# Mutating a minibinder against a Marinimicrobia thioredoxin

The target was thiol reductase thioredoxin from a Marinimicrobia bacterium, and its sequence here may be one domain of the protein.

Target sequence: MINMEKNKFTLLIFIMSTMIAQIPQLTADEKTGKPMIVGLSQRSDYEDSKHFKQWFKEEYESYVIDEETLALTSAIEDEIKIECFMGTWCGDSRREVPRFYKILDLIKFNEKNLKIVSVDRGKVSPGGEEKGKNIHHVPTMIFYSQGQELGRIIEYPVGTLEEDVVDIIFGNPPTPNYADWKPGEMVNH

Starting minibinder, 66 residues: NDDDENLLAEVLAEKEGPILKESLSGEEKKELASILVLNIRKAKRKGKSGSPLYKYYKAMFAVVTA

In silico complex, binder last:
């Protein structure tokens, strides 16, 4: 009796701990004191947040899509997976991430294949999803096919966002921004 | 005449594309689609999106990926 109830509580605590670890943490940006989130995230953590929904909706709605370029994605037969690292504190992330979601919506990308992680100013998440990925600027979108990286977009696209997406998923990734970046190096652009 | 050449390129792709598509393996179709995308992208970067060759690539792409 006591062991059976212990097992139920242990399982419940484990399930609750797992659920908590998968929810991004609301905290304060160390530089500005404004709200930011860190951790594994999903679209609703930006789009439905009282703190972030204004810039998310404004950028999403105002972005003019290059549909001709995106139509080329209809040839994709491989399952594409994407990891996106962003900071809600970062102006580039607040610009590019809603635009990226608009693109994914138009190509009907399965959002289960998108993993998005909110990082702090040190480009670190509580879950460590950035480890081994060389995340030095945000946003960074990494594209995979069959477990292999096809290419990535770092901070902003080299062409347009649509062009970079198409060129990456068809195996002709442009050289991303900061390709020669090294830790501690200051680069003037 | 440029309009006529562009229309001919599209008609040729629409008539020949299904035959080629039917004769290719799934892997060969993937390779062809990727080559077409790369050439379409290259031509657009060079400002040649009005050329008959560009129109042929676009029309062939549409047929092969249908």
């Amino acid at each position: 009796m006591i062991n059976m109830e212990k097992n139920k509580f242990t399982l419940l605590i484990f399930i609750m701990s797992t659920m908590i670890a998968q929810i991004p943490q609301l905290t304060a940006d160390e530089k500005t004191g404004k709200p930011m989130i860190v951790g594994l995230s999903q679209r609703s953590d930006y789009e439905d947040s009282k703190h972030f929904k204004q810039w998310f909706k404004e950028e999403y709605e105002s972005y003019v899509i290059d549909e001709e370029t995106l139509a080329l994605t209809s040839a994709i037969e491989d399952e594409i997976k994407i990891e996106c690292f962003m900071g809600t504190w970062c102006g580039d992330s607040r610009r590019e991430v809603p635009r990226f979601y608009k693109i994914l919506d138009l190509i009907k990308f399965n959002e289960k294949n998108l993993k998005i992680v909110s990082v702090d100013r040190g480009k670190v998440s509580p879950g460590g999803e950035e480890k081994g990925k060389n995340i030095h600027h945000v946003p960074t979108m990494i594209f995979y096919s069959q477990g292999q990286e096809l290419g990535r977009i770092i901070e902003y696209p080299v062409g347009t966002l649509e062009e970079d997406v198409v060129d990456i998923i068809f195996g002709n990734p442009p050289t991303p921004n900061y390709a020669d970046w090294k830790p501690g190096e200051m680069v003037n652009h | 005449n440029d309009d006529d050449e562009n229309l001919l390129a599209e008609v040729l792709a629409e008539k020949e594309g299904p035959i080629l598509k039917e004769s290719l393996s799934g892997e060969e179709k993937k390779e062809l689609a990727s080559i077409l995308v790369l050439n379409i992208r290259k031509a657009k970067r060079k400002g040649k999106s009005g050329s008959p060759l560009y129109k042929y690539y676009k029309a062939m792409f549409a047929v092969v990926t249908a």

No experiment backs the structures or outcomes below; all of them are computed predictions.

## 1. V37Y

The V37Y mutant was inferior by the score to the starting design, which served as the first reference. V37, on the binder's second helix, had rested against the target's L72 and F170, a hydrophobic pairing well suited to a small branched side chain.

With tyrosine there, the binder could not be placed reliably, so the new residue's contacts were unknown. A plausible inference is that the ring was too bulky for the space valine had filled. V37 was kept.

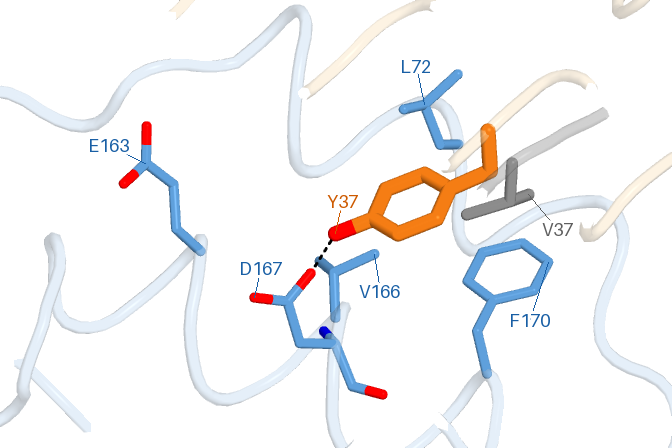
V37Y beside target residues L72, V166 and F170, with the old side chain in gray, the new one in orange and the target's residues in blue. In every panel, a dashed line is a polar contact in that particular model; some don't hold up in repeat predictions, and the text doesn't count them.

## 2. F61L

With F61L, the score was essentially level with that of the reference. F61, on the binder's third helix, had laid its ring against the target's L72 and A75. Leucine is also hydrophobic, but smaller and not aromatic.

The mutant's position on the target was uncertain, so the tie did not show that leucine made the same contacts. The reference retained F61.

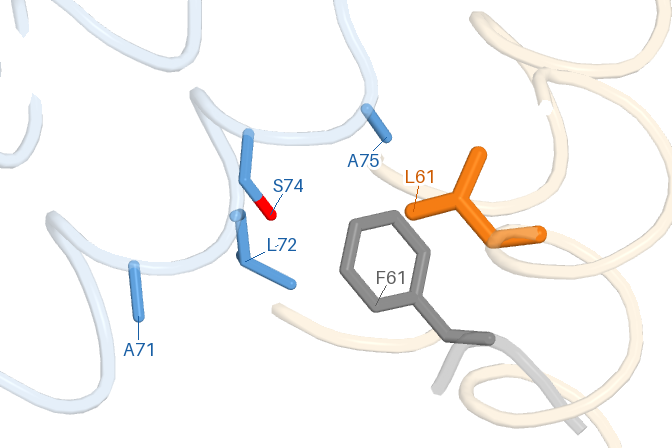
F61L with the target's A71, L72, S74 and A75.

## 3. A33L and R41Y

Combining A33L and R41Y, both on the second helix, gave a mutant that was disfavored by the calculation. The binder's A33 had only grazed the target's A75. R41 had done much more, lying against L72, E163 and D167 and forming salt bridges with the two acidic residues.

No dependable model of the mutant complex emerged. Tyrosine could not have preserved the salt bridges, and both mutations added bulk near the target, but their effects could not be separated. Neither was carried forward.

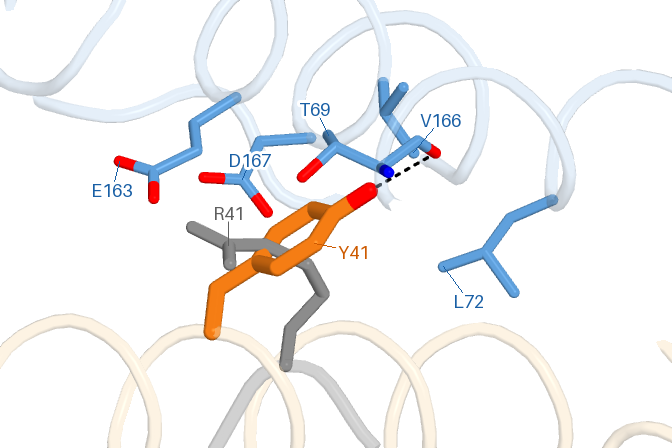
R41Y near target residues L72, E163, V166 and D167.

## 4. S34Y and R41I

When S34Y and R41I were made together, the modelled interaction got much stronger. S34, on the binder's second helix, had made only glancing contact with the target's F170. Y34 reached both F170 and the loop residue I76, and it hydrogen-bonded to D78 and the backbone of E77. Tyrosine suits such a border between nonpolar and polar surface, because it offers a broad ring tipped with a hydroxyl.

Two turns along the helix, I41 gave up arginine's salt bridges to E163 and D167 and settled against L72, V166 and D167. The binder's K44 and R45 gained close contact with E163, and R45 also hydrogen-bonded to its backbone.

The helix appeared to have found a better division of labor, with hydrocarbon facing L72 and V166 while the basic residues farther along met the acidic patch. This mutant alone could not show how much each mutation contributed. Both were kept, and it became the reference.

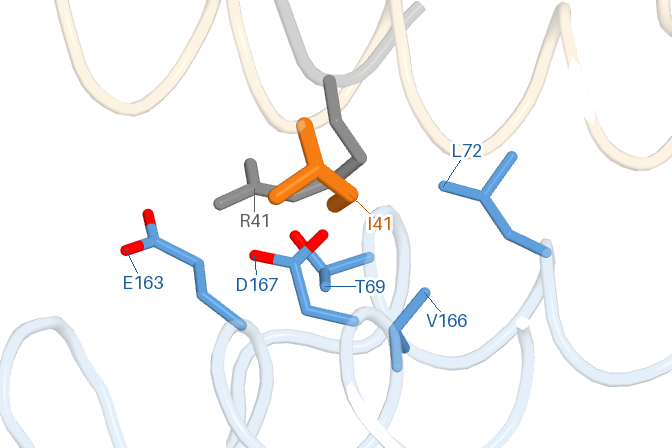
R41I among target residues T69, L72, E163, V166 and D167.

## 5. L8E

The calculation favored L8E over the new reference. Position 8 lay on the binder's first helix, and neither leucine nor glutamate made any lasting contact with the target.

The contacts therefore did not explain the gain. Exchanging a hydrophobic side chain for a charged one might have affected the binder's own fold or surface, but that was conjecture. E8 joined Y34 and I41 in the reference.

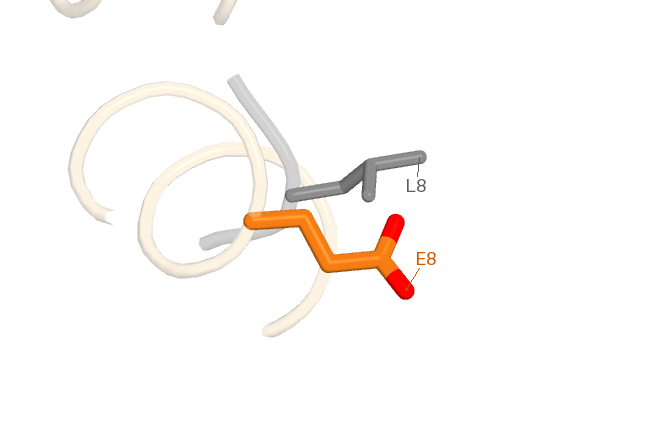
L8E, with no target residue close enough to be drawn.

## 6. T65I

T65I left the score about where it had been. T65, at the end of the binder's third helix, only brushed the target's A75 in the reference. Isoleucine brushed both S74 and A75.

Replacing a hydroxyl with extra hydrocarbon tends to pay when the new surface is buried, and this position seemed too peripheral for that. Threonine stayed.

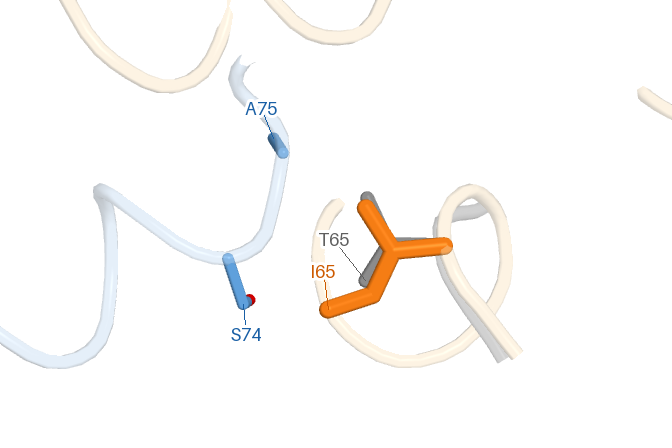
T65I next to the target's S74 and A75.

## 7. Y54R

The Y54R mutation made the modelled interaction much weaker. Y54, on the binder's third helix, had hydrogen-bonded to the target's E68, and arginine formed a salt bridge with the same residue.

That looked like a reasonable local exchange, but contacts disappeared elsewhere. The binder's Y34 lost its hydrogen bonds to D78 and the E77 backbone, and its L38 came away from F170. The tyrosine at 54 may have helped seat the binder in a way that a flexible, charged chain could not. The mutation was dropped.

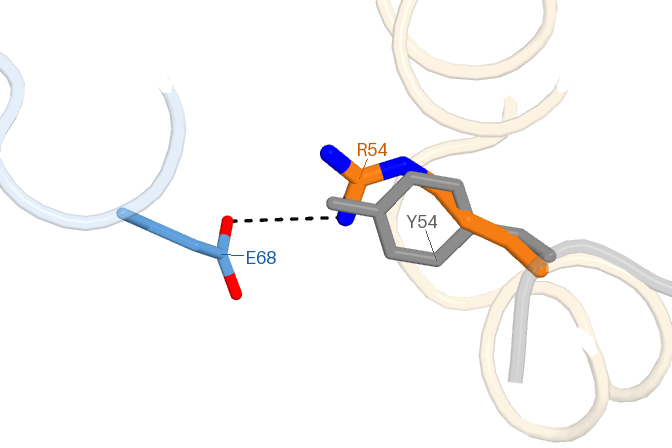
Y54R and the target's E68.

## 8. K44Y and R45E

The double mutant carrying K44Y and R45E was far inferior by the score. Both positions lay on the second helix, facing a cluster of target carboxylates. K44 had formed salt bridges with D66 and E163. R45 had formed them with E163, D164 and D167, besides hydrogen-bonding to the E163 backbone.

The mutant had no trustworthy placement on the target. Removing both positive charges and pointing a negative one at the acidic patch probably turned attraction into repulsion, although neither mutation was tested alone. K44 and R45 remained.

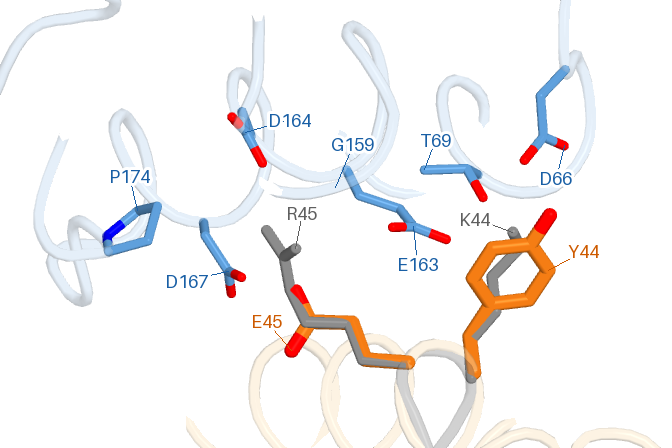
K44Y and R45E, with the mutant laid onto the earlier design's pose, near target residues D66, E163, D164 and D167.

## 9. I41Y

I41Y was strongly disfavored by the calculation. In the reference, the binder's I41 fitted against the target's L72, V166 and D167. With tyrosine, the arrangement of the two proteins became uncertain.

The long, rigid ring may not have fitted a site that accommodated a compact aliphatic group. The result agreed with mutant 3, which also carried Y41, and here no second mutation clouded the comparison. Isoleucine was retained.

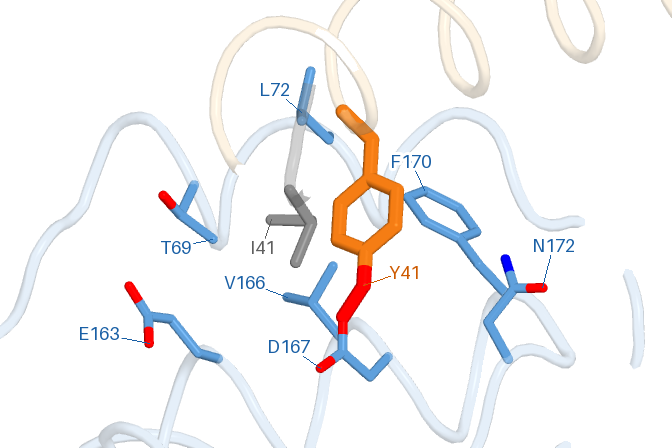
I41Y with target residues L72, E163, V166, D167 and F170.

## 10. Y54F and K58L

With Y54F and K58L on the third helix, the modelled interaction got weaker. Both original residues had engaged the target's E68, Y54 through a hydrogen bond and K58 through a salt bridge and close contact. F54 and L58 still touched E68, but neither had a polar group to offer its carboxylate.

The binder's K44 picked up a salt bridge to E68. Meanwhile, as in mutant 7, Y34 lost its hydrogen bonds to the target loop and L38 lost contact with F170. Nonpolar neighbors seemed a poor match for E68, though the cost could not be assigned to either mutation. Both were discarded.

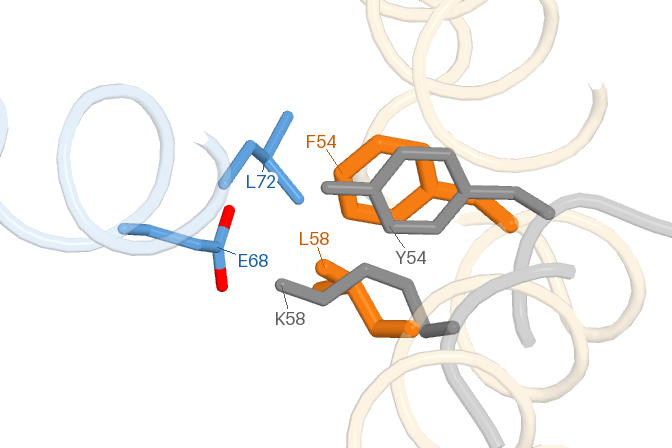
Y54F and K58L near the target's E68 and L72.

## 11. I41K

Introducing I41K produced a mutant that was far inferior to the reference by the score. The binder's isoleucine had covered L72 and V166 as well as touching D167, whereas the lysine mutant could not be positioned with any certainty.

The nearby E163 and D167 might have seemed inviting to a positive charge. However, lysine probably covered the nonpolar residues less well, and burying its amino group beside them would have been costly. I41 stayed in place.

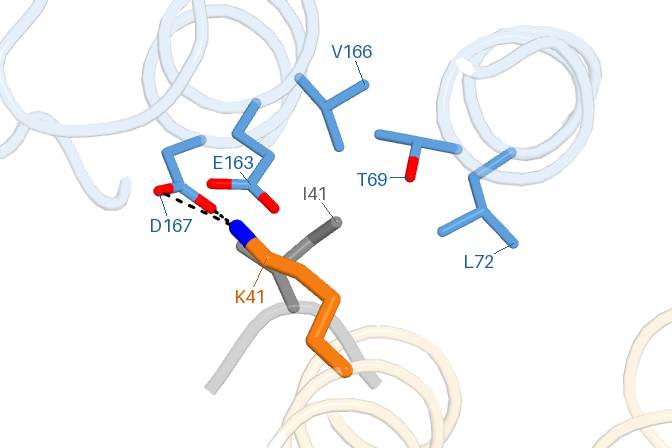
I41K facing target residues L72, E163, V166 and D167.

## 12. I41L

The calculation showed no real preference between I41L and the reference. Leucine kept the contact with the target's V166 but touched E163 instead of L72 and D167.

Neighboring binder residues adjusted. K44 lost its salt bridge to E163 and came against E68, while R45 lost its salt bridge to D164 and its hydrogen bond to the E163 backbone. The level outcome suggested that a medium-sized aliphatic side chain mattered more here than an exact set of contacts. With nothing gained, the reference kept isoleucine.

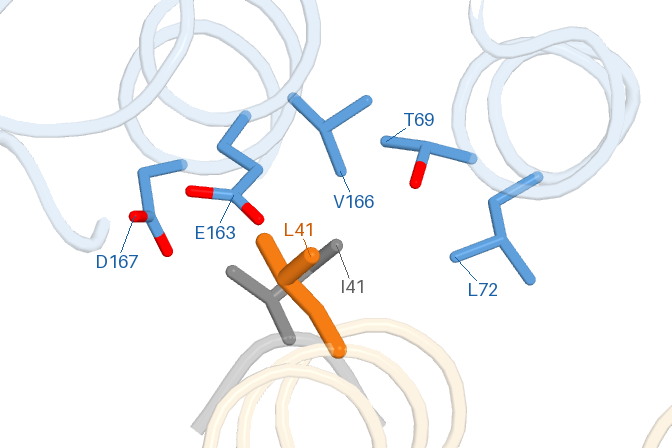
I41L alongside the target's L72, E163, V166 and D167.

## 13. I41R

The I41R mutation, which restored the starting residue, was disfavored by the calculation. Arginine re-formed its salt bridges with the target's E163 and D167 but lacked isoleucine's contacts with L72 and V166, and the binder shifted on the target.

The binder's Y34 left I76 and the E77 backbone, moving against N172 and D167 and hydrogen-bonding to the latter. K30 also lost contact with E77. The salt bridges apparently did not repay the loss of hydrophobic contact and of the hold on the loop. This comparison showed that isoleucine had value of its own when Y34 was present, and it was kept.

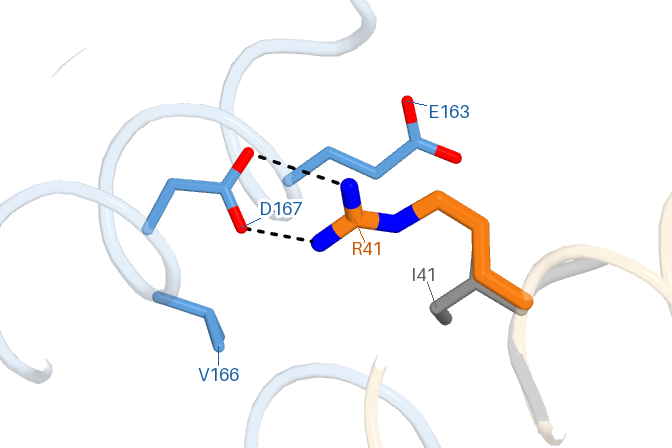
I41R, with the old binder laid onto the new pose, near target residues E163, V166 and D167.

## 14. I40M and K44D

Pairing I40M with K44D made the modelled interaction far weaker. On the binder's second helix, I40 had leaned on the target's L72, and K44 had formed salt bridges with D66 and E163.

The mutant's placement was too uncertain to yield contacts. Methionine preserved hydrophobic character, whereas aspartate reversed a charge facing two carboxylates, making K44D the likelier culprit. That inference fitted mutant 8, which also lacked K44, but neither mutant isolated the position. Both mutations were set aside.

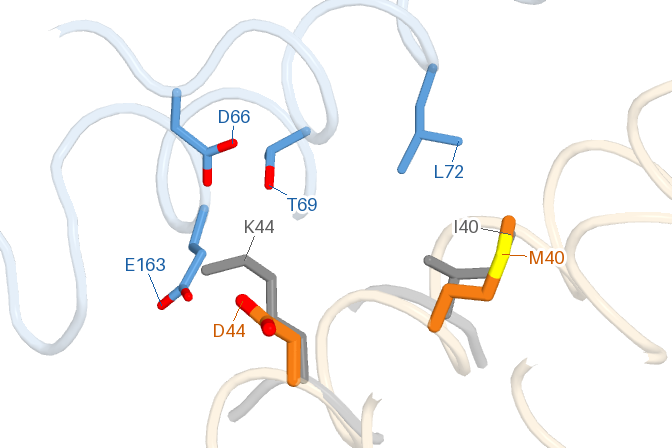
I40M and K44D, with the mutant laid onto the earlier design's pose, near target residues D66, L72 and E163.

## 15. I40V and Y54M

The mutant with I40V and Y54M was heavily disfavored by the calculation. The binder's V40 still met the target's L72, as isoleucine had. M54, however, lost the hydrogen bond to E68 and made no persistent target contact, and Y34 lost its hydrogen bond to D78.

Every mutant that replaced Y54 had now fared worse and lost that distant hydrogen bond, which suggested that Y54 helped orient the whole binder. A cost from the shorter V40 could not be excluded. The reference was unchanged.

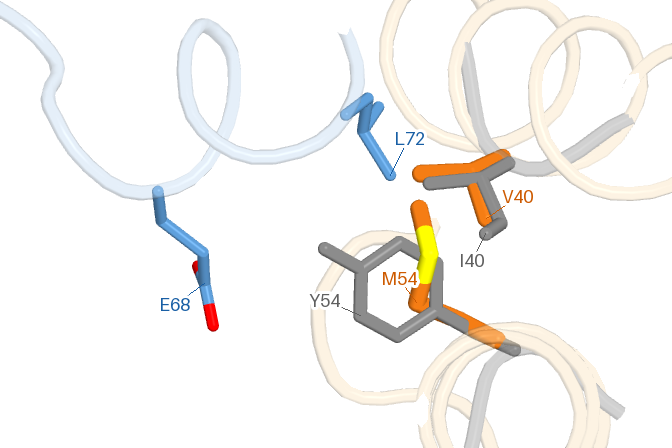
I40V and Y54M with the target's E68 and L72.

## The final design and what the target wanted

The best design overall was mutant 5, carrying L8E, S34Y and R41I. It was far superior to the starting design by the score, and its interface was predicted with confidence.

Final sequence: NDDDENLEAEVLAEKEGPILKESLSGEEKKELAYILVLNIIKAKRKGKSGSPLYKYYKAMFAVVTA

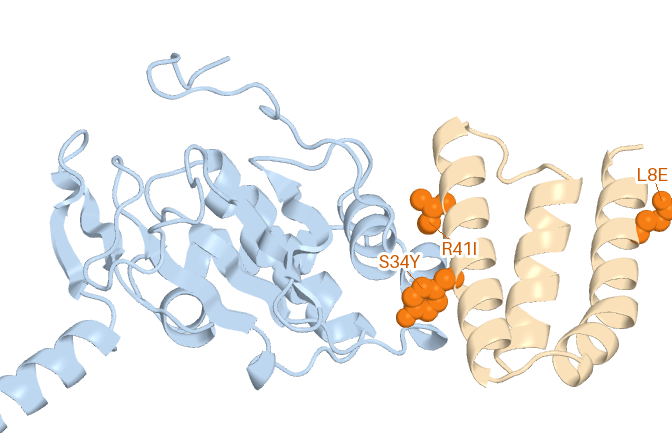
The whole final complex, with the target in pale blue, the binder in pale orange and the side chains that differ from the start as orange spheres.

The predictions favored a hydrophobic center with polar partners around its rim. The binder's V37, L38, I40, I41 and F61 together covered the target's L72, A75, V166 and F170. Position 41 did best with isoleucine or leucine, and position 37 did better with valine than with tyrosine.

At one edge, the favored design used the binder's Y34 to cover I76 and F170 while hydrogen-bonding to the E77–D78 loop, which K30 also engaged. At the other, the positive charges of K44 and R45 met the target's D66, E163, D164 and D167. On the third helix, Y54 and K58 supplied polar partners for E68. Glutamate was preferred at binder position 8 for no reason visible at the interface, and extra hydrocarbon at 65 brought no benefit.

The calculations argued against tyrosine at 37 or 41, lysine or arginine at 41, and replacing Y54. They also disfavored the double mutants that put an acidic residue at 44 or 45 or gave E68 nonpolar partners at 54 and 58. A new salt bridge was not enough to strengthen predicted binding when it came with the loss of the binder's other contacts.